# Design review: a nanobody against a Brassicaceae ribosomal L14e protein

The starting design was a 120-residue nanobody (VHH) directed at a ribosomal protein L14e domain-containing protein from Brassicaceae. All structures and outcomes described here were computed, and none was measured in an experiment.

Target sequence: MGFKRYVEIGRVALVNYGEDHGKLVVIVDVVDQNRALVDAPDMERIQMNFKRLSLTDIVIDINRVPKKKALIEAMEKAGECCVM

Starting nanobody: EVQLVESGGGLVQPGGSLRLSCTTSTSLSKINAMGWYRQAPGKQRELVASILSNGNTNYADSMKGRFTISRDNARNTVFLEMNNLTTEDTAVYYCNARESSLSRPSIDYWGQGTQVTVSS

The two are predicted to dock like this:
Amino acid sequence: MGFKRYVEIGRVALVNYGEDHGKLVVIVDVVDQNRALVDAPDMERIQMNFKRLSLTDIVIDINRVPKKKALIEAMEKAGECCVM
Amino acid sequence: EVQLVESGGGLVQPGGSLRLSCTTSTSLSKINAMGWYRQAPGKQRELVASILSNGNTNYADSMKGRFTISRDNARNTVFLEMNNLTTEDTAVYYCNARESSLSRPSIDYWGQGTQVTVSS
Repeated sequence: MGFKRYVEIGRVALVNYGEDHGKLVVIVDVVDQNRALVDAPDMERIQMNFKRLSLTDIVIDINRVPKKKALIEAMEKAGECCVM
Repeated sequence: EVQLVESGGGLVQPGGSLRLSCTTSTSLSKINAMGWYRQAPGKQRELVASILSNGNTNYADSMKGRFTISRDNARNTVFLEMNNLTTEDTAVYYCNARESSLSRPSIDYWGQGTQVTVSS
């Protein structure tokens, strides 16, 4: 099975820099060529330059710009899945 | 639950070098970021360096070129090599491990700290 890592809605990424470095976030929107809107349970939803992110193989099933509760539920379901 | 044990601190002359070590009770492959923070008397704890599970590193601007973070997965150990030390580097250095998952908020674990003193 081949994996290709694109910037897309639901893509899980690792934050490379800043106060949130080492945290997993989910791309919930693509703002422009350089920036995504990211979110996670323990941070505020913020815009972040793609250079500050390392994409993972994990993509979760969400709508664009979901409400925080819906995002958390989707992340919990994906975290319960044992394989990536 | 993740236990961190720092070592390698001590007294050193200005211009000298030290190597700090931090050994974890769990596999480094389960930890998203390992890092070193320091706190000097009367100051807030500040990031010195961190290394992510993917190998990417972060350094505070004031440490650039002088400090190097690295890791040894076989020993579950993270190192901080400190060169060209000055009295301003005197502080307690803390090891940090950050676990992050899809199903839970991130958790930071801290060591007890190791004293580094730079004095002529």

Residues are numbered sequentially along each chain, without an antibody numbering scheme. The nanobody's CDR2 lay against the target's Leu14, Asn16, Tyr17, His21 and Ser54, while CDR1 touched target Gly22. CDR3 ran along target Glu19 to Leu24 and reached both Asp42 and a mostly nonpolar patch around Val12 and Met75. Each mutant was built on the best design so far, called the template, and compared with it.

## CDR1, CDR2 and the target loop around His21

The first mutant combined N58Y and S101E. Binder Asn58 had hydrogen-bonded to the backbone of target Asn16 and rested against Tyr17, while binder Ser101 only grazed target Leu24. Predicted binding was about the same, and the template stayed. The tyrosine lay against target Tyr17, Gly18 and His21, but the binder's hydrogen bonds from Asn54 and Asn56 to target Ser54 and Asn16, respectively, disappeared. Added packing may have offset lost polar contacts.

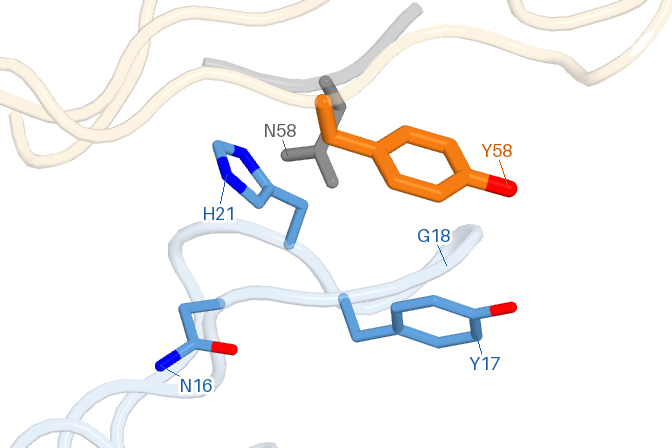
N58Y beside target Asn16, Tyr17, Gly18 and His21, with the old side chain gray, the new one orange and target residues blue. These views use one predicted model apiece and draw its polar contacts as dashes; the text follows the consensus of the predictions, so the two can differ.

T57S removed a methyl group from a CDR2 threonine that brushed target Tyr17. The modelled interface was essentially unchanged, and the substitution was not kept. The serine made no lasting contact, suggesting that the methyl had contributed little.

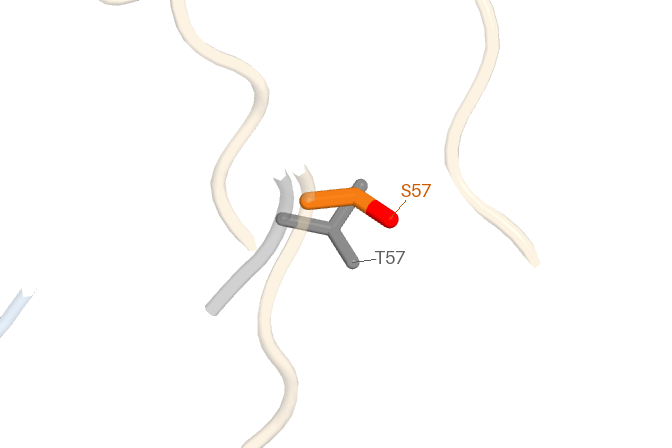
The T57S substitution, with no target residue near enough to be drawn.

L52F, N54E, S100T and S101A came together. Binder Leu52 had nestled against target Leu14, Asn16 and His21, and binder Asn54 had hydrogen-bonded to target Ser54. In CDR3, Ser100 touched target Lys23 and bonded to the backbone of Leu24, which Ser101 skimmed. This mutant was predicted to bind far worse and could not be placed reliably on the target. Crowding by phenylalanine or the new charge at 54 could be responsible, but neither was isolated.

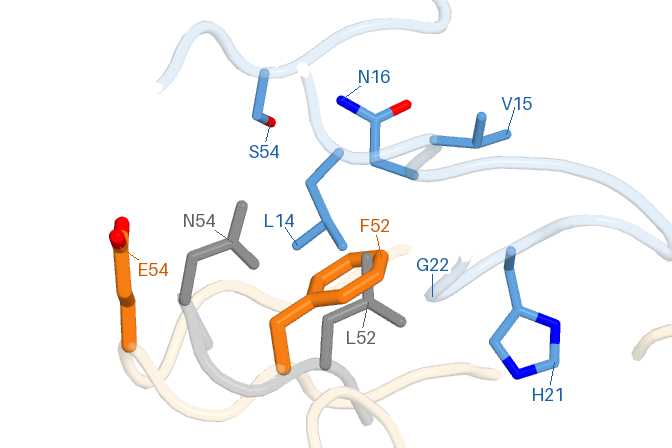
L52F and N54E with target Leu14, Asn16, His21 and Ser54.

N32T and N58Q changed the CDR1 asparagine touching target Gly22 and the CDR2 asparagine bonded to the target's Asn16 backbone. The modelled interface improved, and this mutant became the template. Binder Thr32 added a hydrogen bond to the Gly22 backbone. Binder Gln58 stayed against target Tyr17 and now bonded to His21 and the Gly18 backbone. Glutamine's extra methylene probably brought those partners within reach, though the gain belonged to the pair.

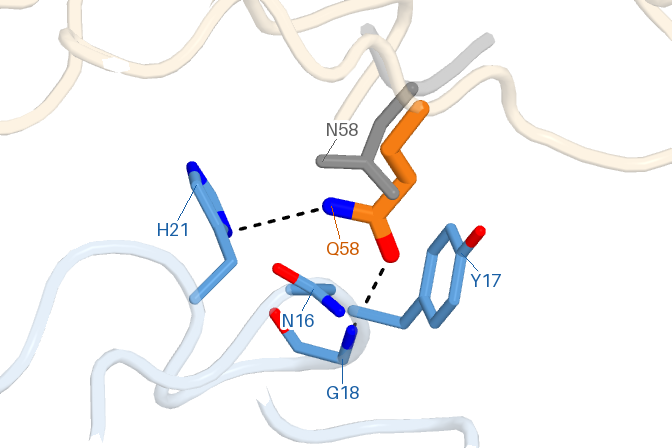
N58Q with target Asn16, Tyr17, Gly18 and His21.

T32I and L52A replaced the threonine bonded to target Gly22 and the leucine covering target Leu14, Asn16 and His21. Predicted binding fell sharply, and no dependable binding arrangement emerged. Isoleucine lacks a hydroxyl and alanine fills much less space than leucine, so either loss could have mattered.

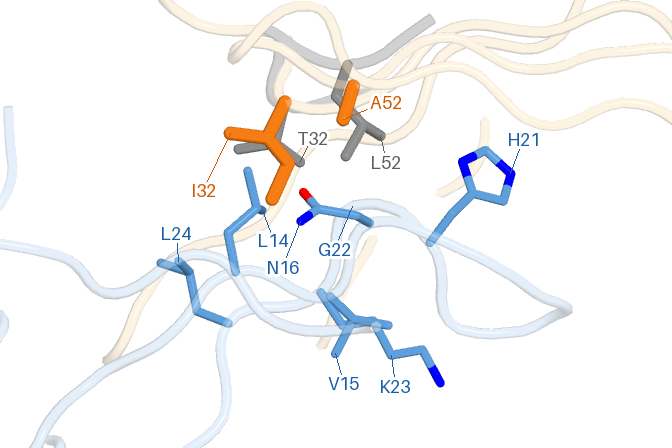
T32I and L52A near target Leu14, Asn16, His21 and Gly22.

## CDR3, from target Asp42 to the helix

S106A took the hydroxyl from a binder serine that touched target Lys23 and bonded to Asp42 through both side chain and backbone. Predicted binding held level, and the template was retained. Alanine preserved the Lys23 contact and the backbone bond, so the hydroxyl appeared dispensable.

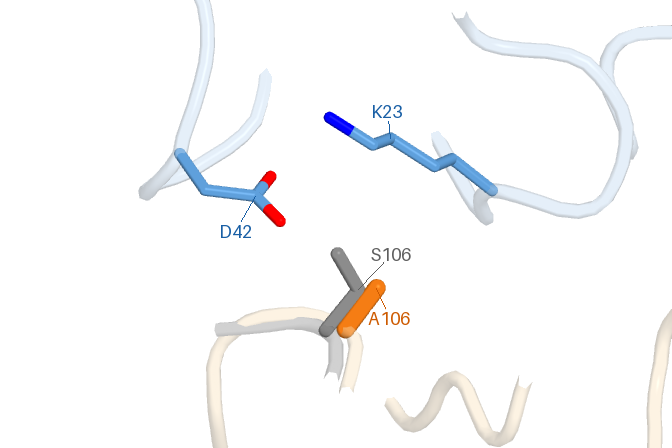
S106A with target Lys23 and Asp42.

L102S altered the CDR3 leucine seated against target Val12, Met75, Ala78 and Gly79. The mutant was predicted to bind more weakly. Serine made only glancing contacts, and binder Ser100 lost its contact with target Lys23. A small polar group was probably unable to cover this greasy patch beside the helix.

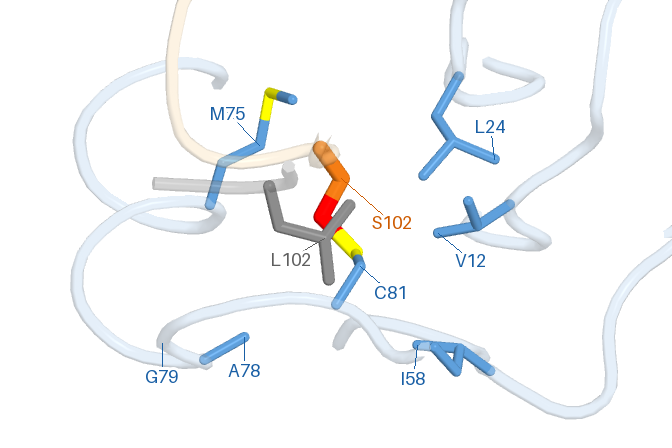
L102S with target Val12, Ile58, Met75, Ala78 and Gly79.

The next mutant carried T32G, A33V, Q58Y and L102Y. Binder Thr32 and Gln58 had bonded to target Gly22, Gly18 and His21, Ala33 had lightly touched His21 and Gly22, and Leu102 had filled the nonpolar patch. The modelled interface deteriorated. The nanobody shifted, with its Tyr102 meeting target Val12, Ile58, Gly79 and Val83, and its Gly32 leaving Gly22. New bonds formed elsewhere, but binder Asn54 lost target Ser54 and binder Arg98 lost the Glu19 backbone. The bulkier side chains may have displaced the loops, although no single cause could be assigned.

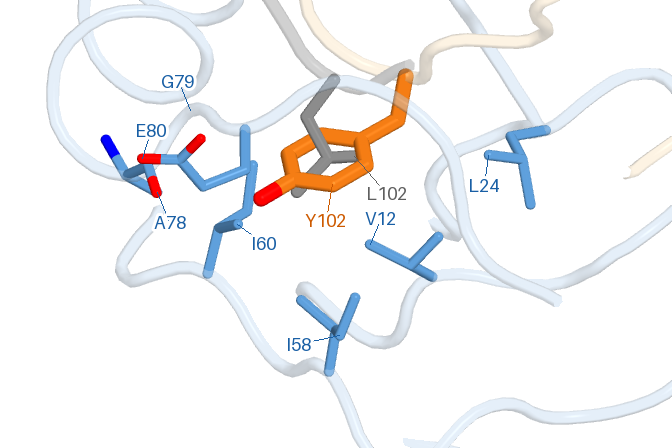
L102Y with target Val12, Leu24, Ile58, Ala78 and Gly79.

P105E put an acid in place of the binder proline lying against target Asp42. There was no clear change in predicted binding, so the template stood. Glutamate kept that contact, and binder Ser103 settled against target Gly79. The long side chain may have held its charge away from the aspartate.

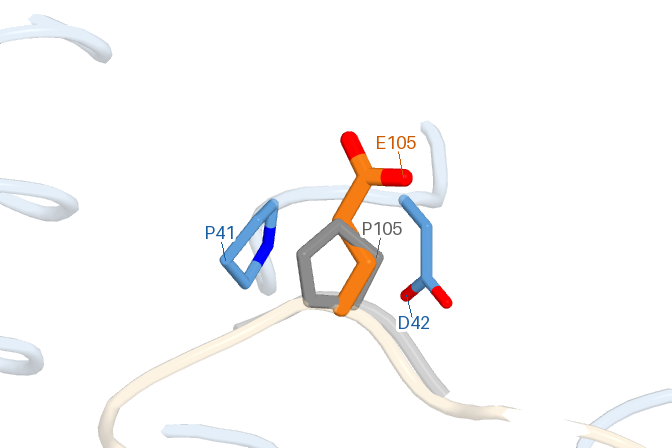
P105E with target Pro41 and Asp42.

S100T and S106D changed the two binder serines touching target Lys23, which bonded to the Leu24 backbone and to Asp42, respectively. The pair was predicted to bind worse. Binder Thr100 switched its bond to the target's Gly22 backbone, while binder Asp106 lost the bonds to Asp42 and placed a negative charge close to it. Since alanine had been tolerated at 106, repulsion was a plausible cause, though Thr100 may have contributed.

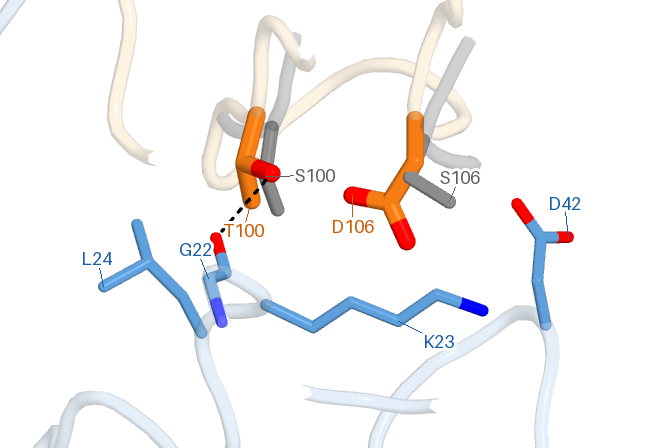
S106D and S100T with target Gly22, Lys23, Leu24 and Asp42.

## Both flanks of the His21 loop

L52I, R98G, S103L and S106G were introduced together. Binder Leu52 had covered target Leu14, Asn16 and His21, and binder Arg98 had bonded to the backbones of Glu19 and His21 while lying along Gly22 and Lys23. Binder Ser103 had skimmed the target helix, and Ser106 had held Asp42. The mutant was predicted to bind far more weakly, with no trustworthy placement. The glycines removed bonding groups and may also have loosened CDR3.

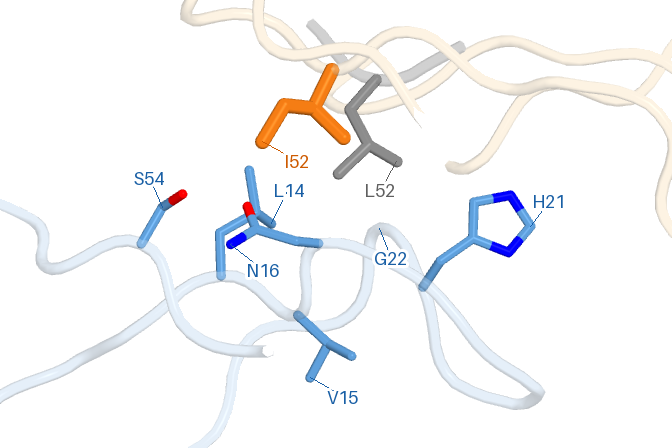
L52I with target Leu14, Asn16, His21 and Ser54.

R98S changed only the binder arginine that bonded to the target's Glu19 and His21 backbones. The modelled interface deteriorated severely, and the nanobody no longer had a well-defined position. Serine is presumably too short to reach those backbone groups, and it lacks a positive charge to complement the nearby target Glu19 and Asp20. This loss alone could have accounted for the previous result.

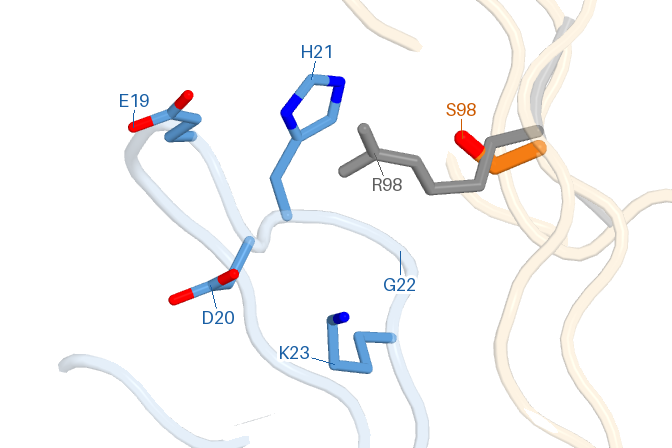
R98S with target Glu19, Asp20, His21, Gly22 and Lys23.

N56I replaced a CDR2 asparagine that hydrogen-bonded to target Asn16 and Ser54. This mutant was predicted to bind more tightly and took over as the template. Isoleucine lay against target Asn16 and Tyr17, and binder Ser103 gained contact with target Gly79. Nonpolar packing beside the aromatic ring was apparently worth more than hydrogen bonds that water could also supply.

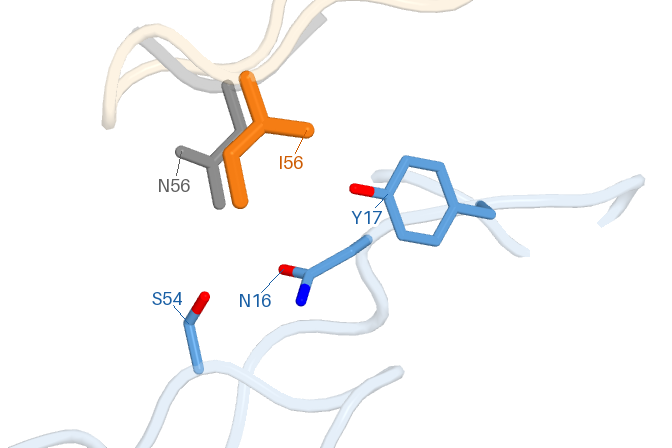
N56I with target Asn16, Tyr17 and Ser54.

N54S, T57V, Q58Y and R98N followed. Binder Asn54 had bonded to target Ser54, Thr57 had grazed Tyr17, and Gln58 and Arg98 had both bonded to the loop around His21. Predicted binding was much worse, and the complex could not be modelled with confidence. Given the R98S result, losing the arginine was a likely explanation, leaving the other substitutions hard to judge.

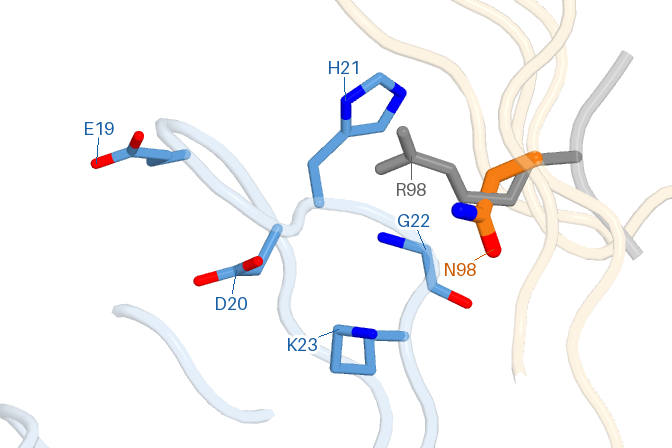
R98N with target Glu19, Asp20, His21, Gly22 and Lys23.

L52I and I56N altered the binder leucine against target Leu14, Asn16 and His21 and the isoleucine against Asn16 and Tyr17. The modelled interface got worse. Both new residues touched the same partners as before, but Asn56 did not recover its earlier hydrogen bonds, and several contacts elsewhere lapsed. Undoing N56I probably explained at least part of the decline, so the effect of Ile52 remained uncertain.

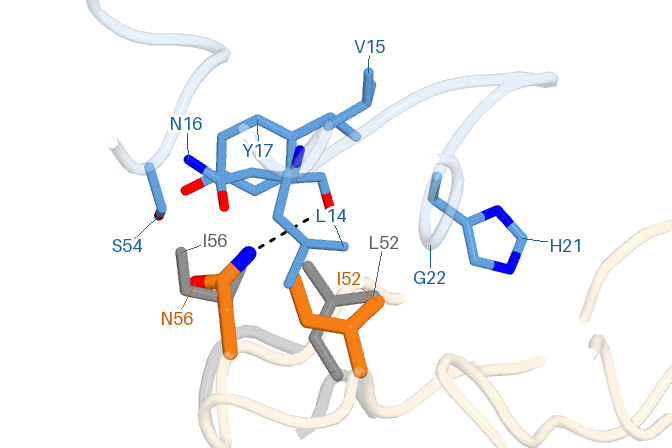
L52I and I56N with target Leu14, Asn16, Tyr17 and His21.

## The rim and the contacts at target Ser54 and Asp42

S53I, E99R, S106T and I107V involved mostly peripheral binder residues. Ser53 had brushed target Leu14, Glu99 and Ile107 had no steady partner, and Ser106 had engaged target Lys23 and Asp42. The mutant was predicted to bind better and became the template. Thr106 reproduced the serine's contacts and the others gained none, while binder Thr32 and Arg98 lost contact with target Leu14 and Lys23, respectively. The contacts did not explain the gain, which might reflect loop shape or overall charge.

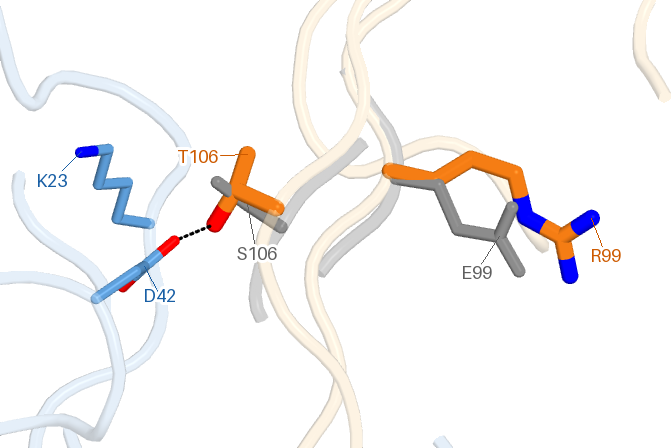
S106T and E99R with target Lys23 and Asp42.

N54L swapped the binder asparagine bonded to target Ser54 for a leucine of similar size. Predicted binding dropped steeply, and no reliable pose was found. Leucine's side chain cannot hydrogen-bond, which suggested that this position needed a polar group.

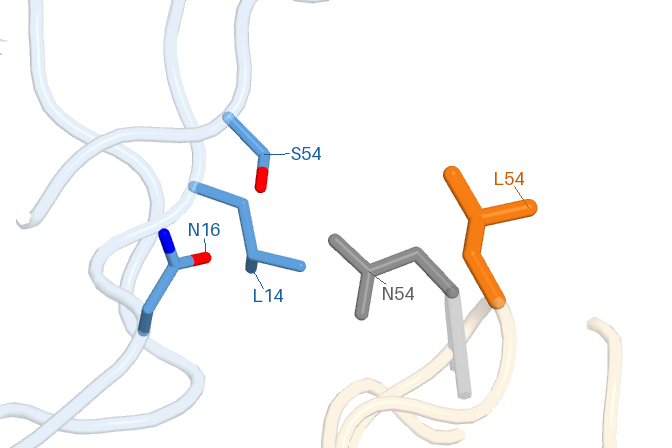
N54L laid onto the earlier design's pose, with target Leu14, Asn16 and Ser54.

Another mutant combined A33L, N54H, R99A and S101T. Binder Ala33 had grazed target His21 and Gly22, Asn54 had bonded to target Ser54, Arg99 had no steady contact, and Ser101 had skimmed Leu24. It was predicted to bind worse. His54 bonded to target Ser54 and Asn16, consistent with a polar preference there. Binder Leu33 pressed against target His21 and Gly22, while binder Ser50 and Leu52 lost His21. Leu33 may have crowded them out, though removing Arg99 could also have counted.

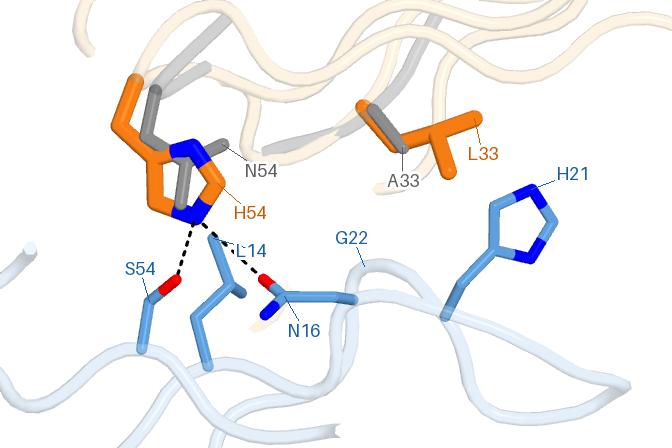
N54H and A33L with target Leu14, Asn16, His21, Gly22 and Ser54.

T32N and T106S restored the starting residues where binder threonines bonded to target Gly22 and Asp42. Predicted binding was little changed, and the template stayed. Asn32 and Ser106 made the same contacts as the threonines. This suggested that the earlier gains owed more to Gln58 and to the changes at binder positions 53, 99 or 107.

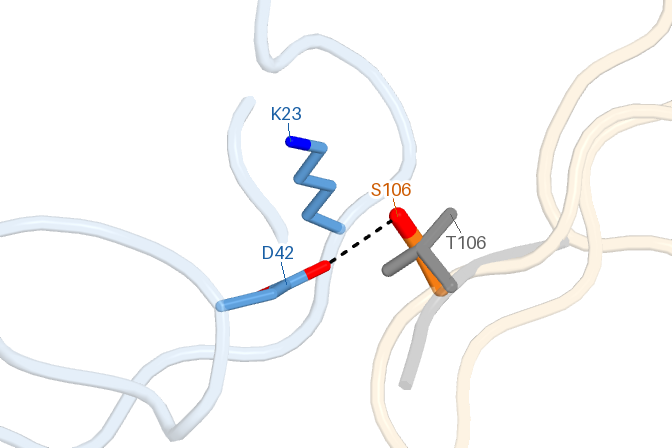
T106S with target Lys23 and Asp42.

## The resulting design

The best design carried N32T, S53I, N56I, N58Q, E99R, S106T and I107V. It was predicted to bind far better than the starting nanobody, with moderate confidence in the modelled interface.

Final nanobody: EVQLVESGGGLVQPGGSLRLSCTTSTSLSKITAMGWYRQAPGKQRELVASILINGITQYADSMKGRFTISRDNARNTVFLEMNNLTTEDTAVYYCNARRSSLSRPTVDYWGQGTQVTVSS

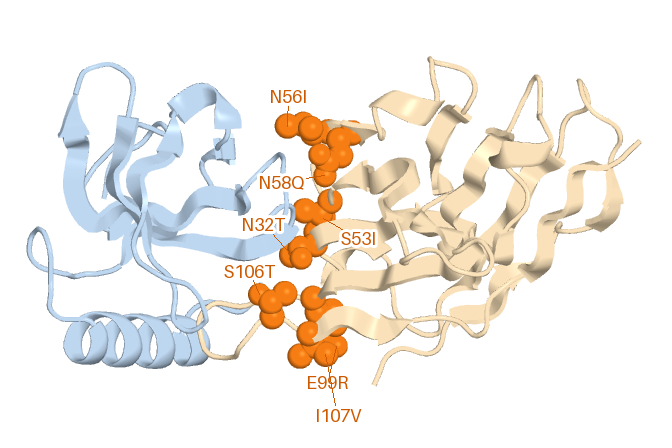
The whole final complex, with the target pale blue, the binder pale orange and side chains that differ from the start as orange spheres.

## What this target wants from a binder

The predictions favor a binder that grips the target's His21 loop from both sides. That means arginine at binder position 98 for the Glu19 and His21 backbones, and probably glutamine at 58 for Gly18 and His21. They also favor a hydrogen-bonding residue at 54, with asparagine best supported, facing target Ser54.

Nonpolar packing is favored from binder Ile56 beside target Tyr17 and from binder Leu102 in the patch around Val12 and Met75. Leucine is the safest choice at 52, although it was only ever replaced alongside other residues. Threonine or asparagine suits binder position 32, and a small uncharged residue suits 106, while 57 and 105 tolerated the substitutions tried.

The predictions argue most clearly against shortening Arg98, placing leucine at 54 or putting serine at 102. On weaker evidence from combined substitutions, they also discourage an acid at 106, next to target Asp42, and added bulk at 33.